Mutating a nanobody against a bacterial plasmid stabilization protein

Target, a bacterial plasmid stabilization protein: MYKIIFTNASFKDIEKLDKKIRGKIITELTSLSRSPLDFKRDIKKLKGVDKNIYRLRVGEFRIIYFLSDIKLIVLRIIDRKDLVKIINAMKLN

Starting nanobody (VHH): DVQLQESGGGLVQAGGSLRLSCAASGSLDDAIVVGWWRQAPGKEREFVARILFGVLPILADSVKGRFTISIDSAENTLALQMNRLKPEDTAVYYCFAGSKPNYWGQGTQVTVSS

The site on the target included helical residues (Asn8, Lys12, Ile86, Ala89, Met90), a hydrophobic strand surface (Ile53, Phe66, Ile73, Leu75) with nearby Arg76, and loop residues such as Lys51 and Leu92. Numbering is sequential along each chain, and every mutation was in the binder. All structures and outcomes here were computed, not measured.

1. Ser27→Glu, Pro57→Tyr and Ile58→Trp left a much weaker predicted binder. In the parent, Ser27 grazed target Lys12, the Pro57 backbone hydrogen-bonded to target Lys51, and Ile58 lay against target Val49 and Lys51. The mutant could not be placed reliably. Adjacent aromatics may have crowded that target loop.

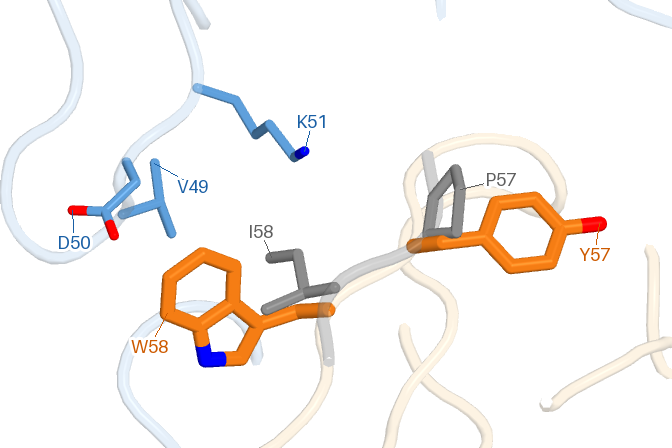
Ile58→Trp and Pro57→Tyr near target Val49, Asp50 and Lys51, with old side chains gray, new ones orange and target residues blue. Each close-up shows one of several predicted models, with close polar atoms joined by dashes; only those that persist from model to model count as bonds in the text.

2. Following Val33→Phe and Phe53→Tyr, binding was predicted to be far looser. Val33 had touched target Ala89 and Leu92, while Phe53 in CDR2 nestled among target Ile64, Leu75, Arg76, Ile86 and Met90. No dependable pose emerged. A hydroxyl might suit that greasy pocket poorly, though extra bulk at 33 could also have been responsible.

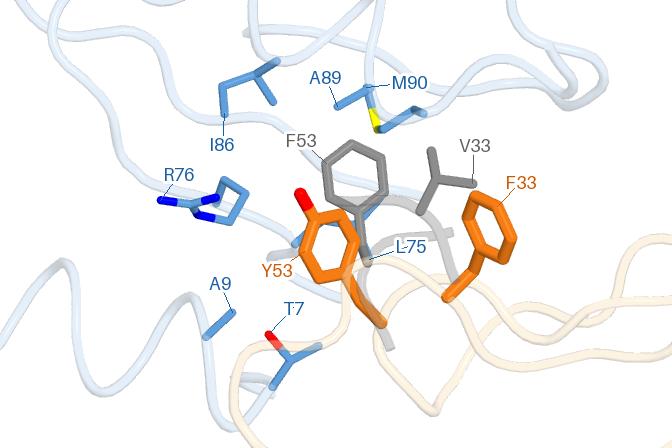
Phe53→Tyr and Val33→Phe with target Leu75, Arg76, Ile86, Ala89 and Met90.

3. Adding Val33→Ile, Leu52→Met, Phe53→Val and Pro57→Arg was expected to weaken binding sharply. The parent's Leu52 had rested on target Met90, but the mutant's contacts were uncertain. Valine would fill less of the Phe53 pocket, and arginine would bring positive charge near target Lys51.

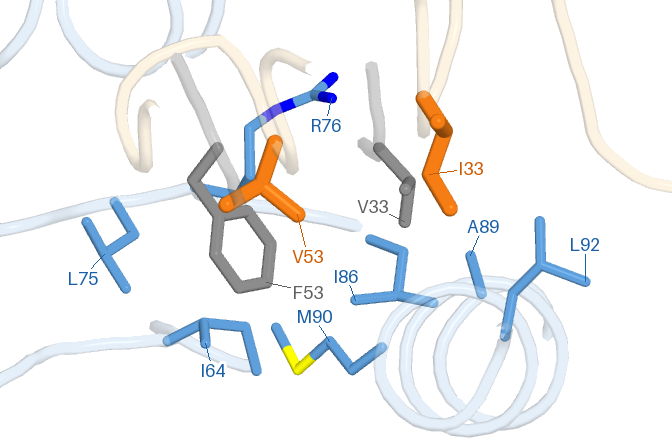
Phe53→Val and Val33→Ile with target Ile64, Leu75, Ile86, Met90 and Leu92.

4. With Asp30→Tyr, Phe53→Ile and Leu56→Met, the mutant was modelled as a far looser binder than the parent. Asp30 had formed a salt bridge with target Lys12 and a backbone hydrogen bond to target Arg76, and Leu56 had covered target Ile53, Phe66 and Leu75. The binding mode was unresolved, but isoleucine perhaps could not replace the broad ring at 53.

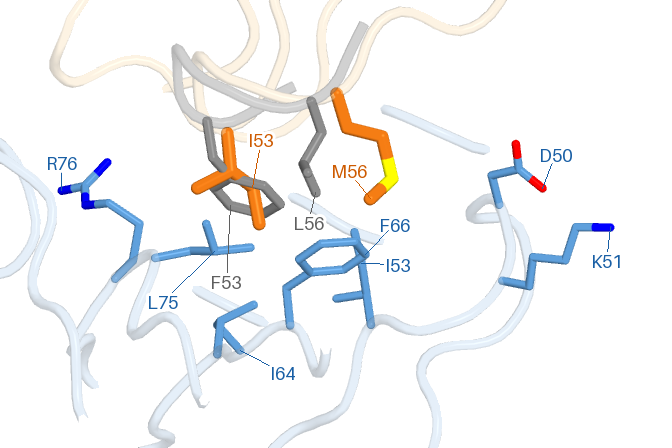
Phe53→Ile and Leu56→Met with target Ile53, Ile64, Phe66, Leu75 and Arg76.

5. The complex bearing Asp30→Tyr, Pro57→Thr, Ile58→Asp and Gly98→Arg was predicted to be tighter, and this mutant became the parent. Tyr30 traded the aspartate's polar bonds for packing on target Ala9 and Lys12. Thr57 kept the backbone hydrogen bond to target Lys51, and Asp58 made a salt bridge with that lysine. Arg98 in CDR3 reached where glycine had not, lying on target Ala89 and hydrogen-bonding to the target Lys91 backbone. Binder Phe47 and Arg50 also gained packing on target Leu92. No mutation could be credited alone, but Tyr30 was evidently tolerable in this company.

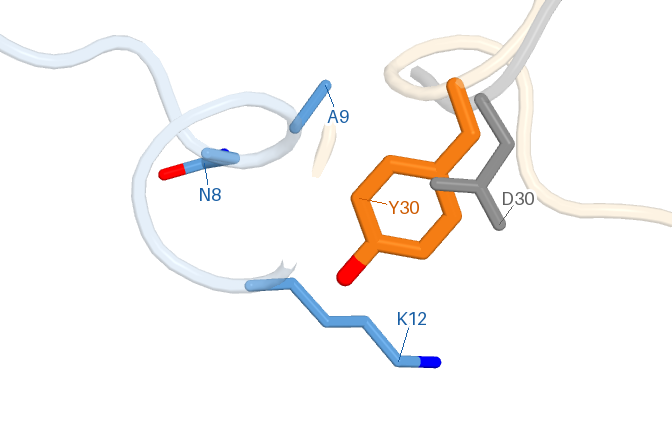
Asp30→Tyr beside target Asn8, Ala9 and Lys12.

6. Phe53→Val and Arg98→Leu left the binder much weaker in the prediction, without a trustworthy pose. Leucine cannot reproduce the arginine side chain's hydrogen bond to the target backbone, and valine again shrank the group in the pocket. Either loss might have mattered.

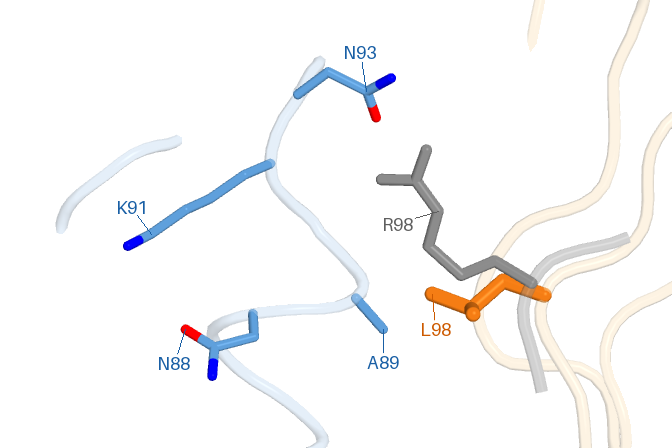
Arg98→Leu, overlaid on the parent's pose, near target Asn88, Ala89, Lys91 and Asn93.

7. After Asp29→Thr, Ile32→Leu, Arg50→Asn and Asp58→Leu, computed binding fell steeply. In the parent, Asp29 hydrogen-bonded to target Asn8, Ile32 sat on target Ile86 and Ala89, and Arg50 bonded to the target Met90 backbone. The mutant's placement was unreliable. Asparagine may have been too short to stand in for Arg50, and Leu58 could not form the salt bridge.

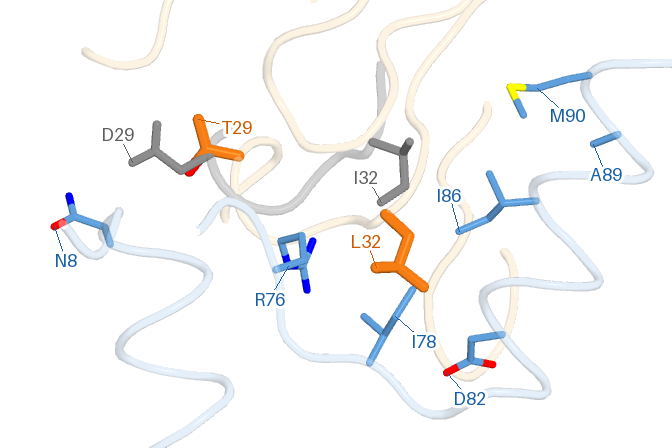
Ile32→Leu and Asp29→Thr with target Asn8, Arg76, Ile86 and Ala89.

8. Introducing Asp29→Asn, Val33→Ile, Phe53→Tyr and Thr57→Val was expected to make binding far weaker. Val33 had only brushed the target, and the Thr57 hydrogen bond used backbone that valine retains. With no convincing complex to inspect, the pocket hydroxyl and the lost charge beside target Asn8 remained only suspects.

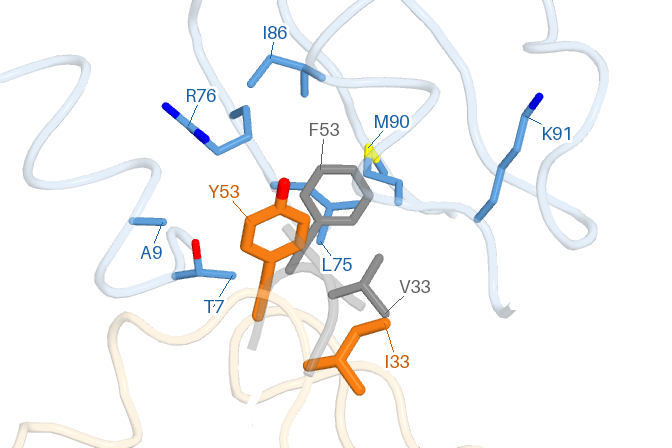
Phe53→Tyr and Val33→Ile with target Leu75, Arg76, Ile86 and Met90.

9. Asp29→His, Leu52→Ser and Lys100→Arg gave a much looser predicted binder whose position could not be established. Lys100 had scarcely reached target Lys85. Likelier costs were disturbing the Asp29 bond to target Asn8 and removing the leucine that now leaned on target Lys51.

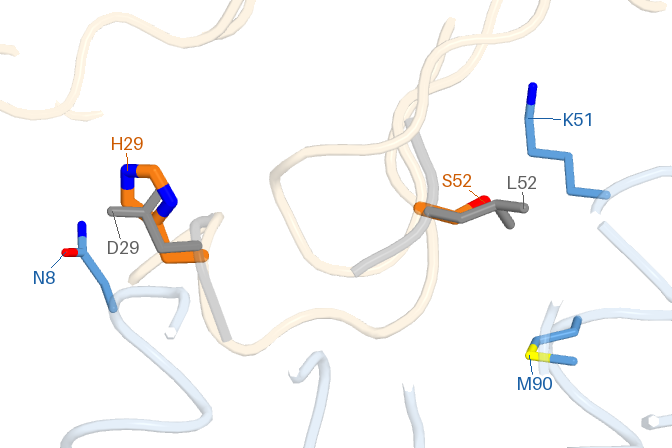
Asp29→His and Leu52→Ser with target Asn8, Lys51 and Met90.

10. The complex carrying Leu52→Gly, Phe53→Arg, Thr57→Met and Ser99→Asp was modelled as far looser. Ser99 had made no lasting contact, and the mutant found no clear pose. Arginine would put charge into a largely hydrophobic pocket beside target Arg76, while glycine might loosen CDR2.

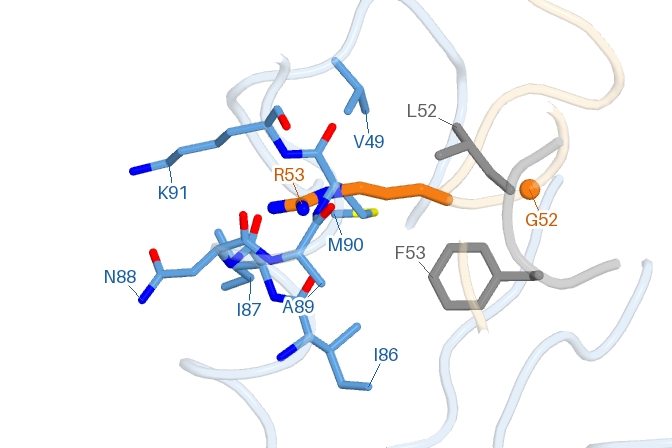
Phe53→Arg and Leu52→Gly, overlaid on the parent's pose, near target Val49, Ile86, Ala89 and Met90.

11. Ile32→Ser, Leu56→Ile, Ser99→Phe and Pro101→Gly left a much weaker predicted binder. Ile56 kept the leucine's contacts with target Lys51, Ile53, Phe66 and Leu75, and positions 99 and 101 stayed clear of the target. Ser32, however, lost target Ile86 and only skimmed Ala89, suggesting that this helix needed a larger hydrophobic partner.

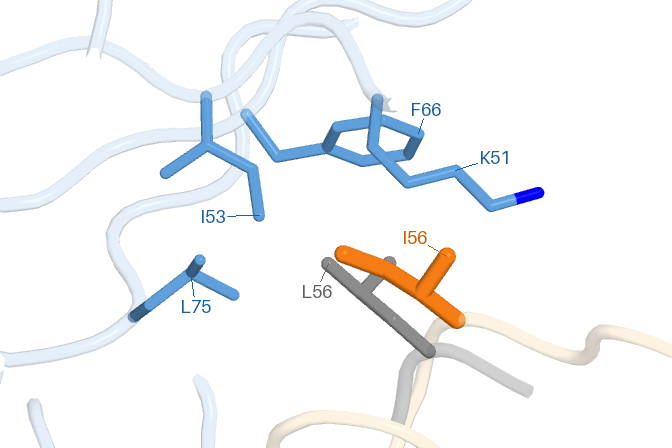
Leu56→Ile against target Lys51, Ile53, Phe66 and Leu75.

12. Following Leu56→Val, Ser99→Tyr and Asn102→Asp, the binder was predicted to hold the target more tightly, and it became the parent. Val56 kept target Lys51, Ile53 and Phe66 but lost Leu75. Positions 99 and 102 had no steady contact before or after. Arg98 gained a hydrogen bond to the target Ala89 backbone, yet packing was lost between Ile32 and target Ile86, Leu52 and target Lys51, and Phe53 and target Ile64. The contacts did not readily explain the gain.

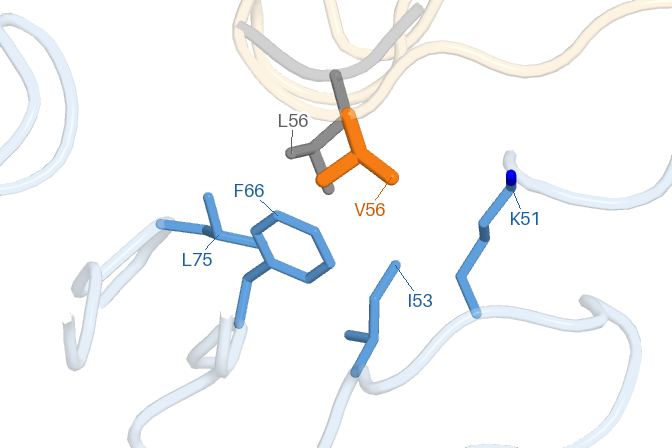
Leu56→Val against target Lys51, Ile53, Phe66 and Leu75.

13. Adding Arg50→His, Phe53→His, Val55→His and Arg98→Lys was expected to weaken binding greatly, and the resulting pose was doubtful. The parent's Val55 covered target Phe66, Ile73 and Leu75, so polar histidines at 53 and 55 probably matched their surroundings poorly. Both arginines that bonded to the target backbone were also gone.

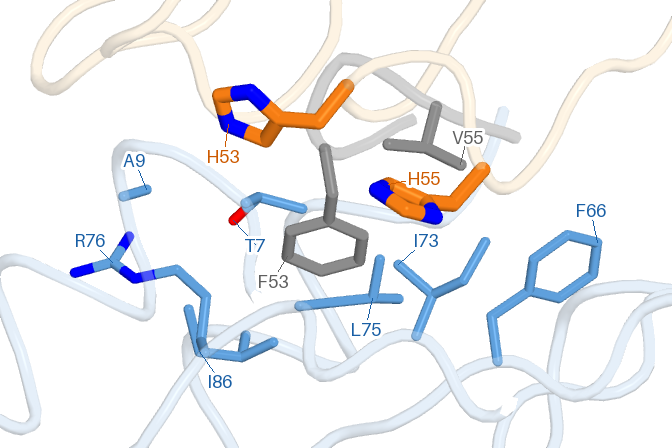
Phe53→His and Val55→His, overlaid on the parent's pose, near target Phe66, Ile73, Leu75, Arg76 and Ile86.

14. With Gly54→Ser and Pro101→Ser, the mutant was a tighter predicted binder and was carried forward. Neither old residue had a steady contact. Ser54 just reached target Thr7, and Ser101 stayed out of the interface. Elsewhere, Asp29 gained packing on target Asn8, Ile32 regained target Ile86, and Val56 regained target Leu75. The benefit may have come indirectly, through better seating of the loops.

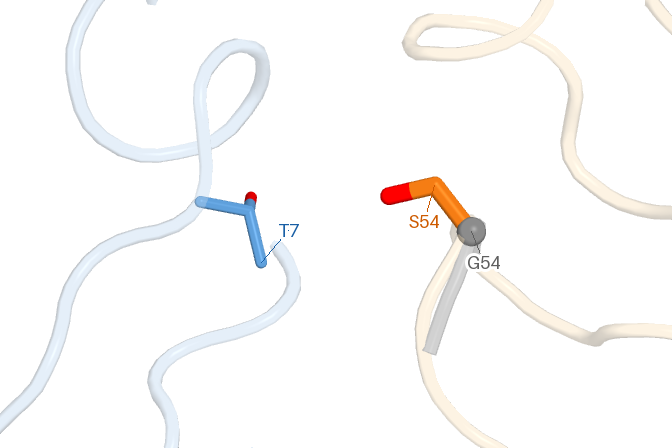
Gly54→Ser beside target Thr7.

15. The complex bearing Ile32→His, Ser54→Gly and Tyr99→Arg was computed to be far looser. His32 kept target Ala89 but lost Ile86, Gly54 gave up the light touch on target Thr7, and position 99 remained out of contact. Asp29 and Tyr30 stopped packing on target Asn8, as did Val55 on target Phe66. Since glycine at 54 had been tolerated in earlier parents, the polar residue at 32 was a plausible cause.

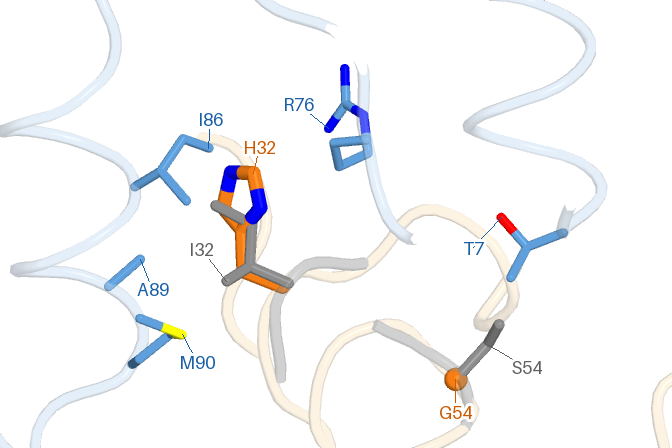
Ile32→His and Ser54→Gly with target Thr7, Ile86, Ala89 and Met90.

16. Asp29→Leu and Leu52→Asp left the binder much weaker in the model. Leu29 still lay against target Asn8 but could not hydrogen-bond to it. Leu52 had grazed target Val49, Ile53 and Met90, whereas Asp52 grazed only Met90. Ile32 also lost target Ile86, and Phe47 lost target Leu92. The missing bond and a charge near hydrophobic surface may both have contributed.

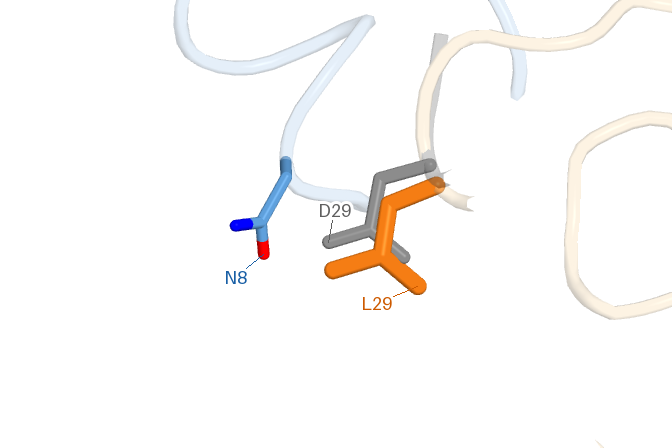
Asp29→Leu beside target Asn8.

The best design was mutant 14, predicted to bind far better than the start, with a confidently modelled interface. It carried Asp30→Tyr, Gly54→Ser, Leu56→Val, Pro57→Thr, Ile58→Asp, Gly98→Arg, Ser99→Tyr, Pro101→Ser and Asn102→Asp.

Final sequence: DVQLQESGGGLVQAGGSLRLSCAASGSLDYAIVVGWWRQAPGKEREFVARILFSVVTDLADSVKGRFTISIDSAENTLALQMNRLKPEDTAVYYCFARYKSDYWGQGTQVTVSS

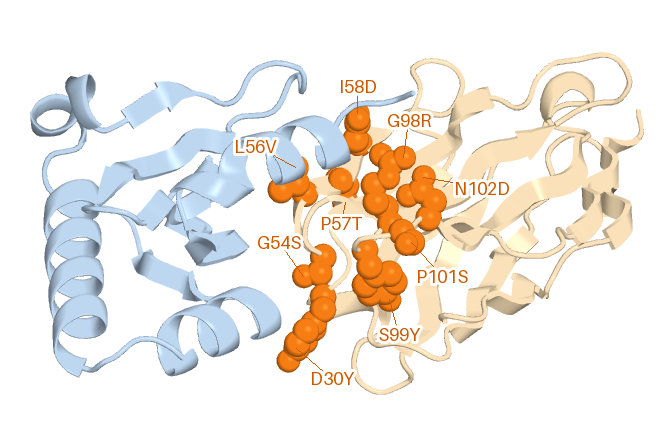
The final complex, with the target pale blue, the binder pale orange and side chains that differ from the start as orange spheres.

Overall, the predictions favored a hydrophobic core: binder Phe53 against target Leu75, Arg76, Ile86 and Met90, valines at 55 and 56 on the target strands, and Ile32 on target Ile86 and Ala89. Around it, they favored Asp29 hydrogen-bonding to target Asn8, Tyr30 packing on target Asn8 and Lys12, and Thr57 and Asp58 at target Lys51, although the final Asp58 contact was packing rather than a salt bridge. Binder Arg50 and Arg98 supplied hydrogen bonds to the target backbone at Met90 and Ala89, and framework Phe47 covered target Leu92.

The predictions argued against replacing Phe53, even with tyrosine, against polar residues at 32 or 52, and against giving up Asp29 or either arginine. Because mutations always came in groups, each of these preferences was an inference.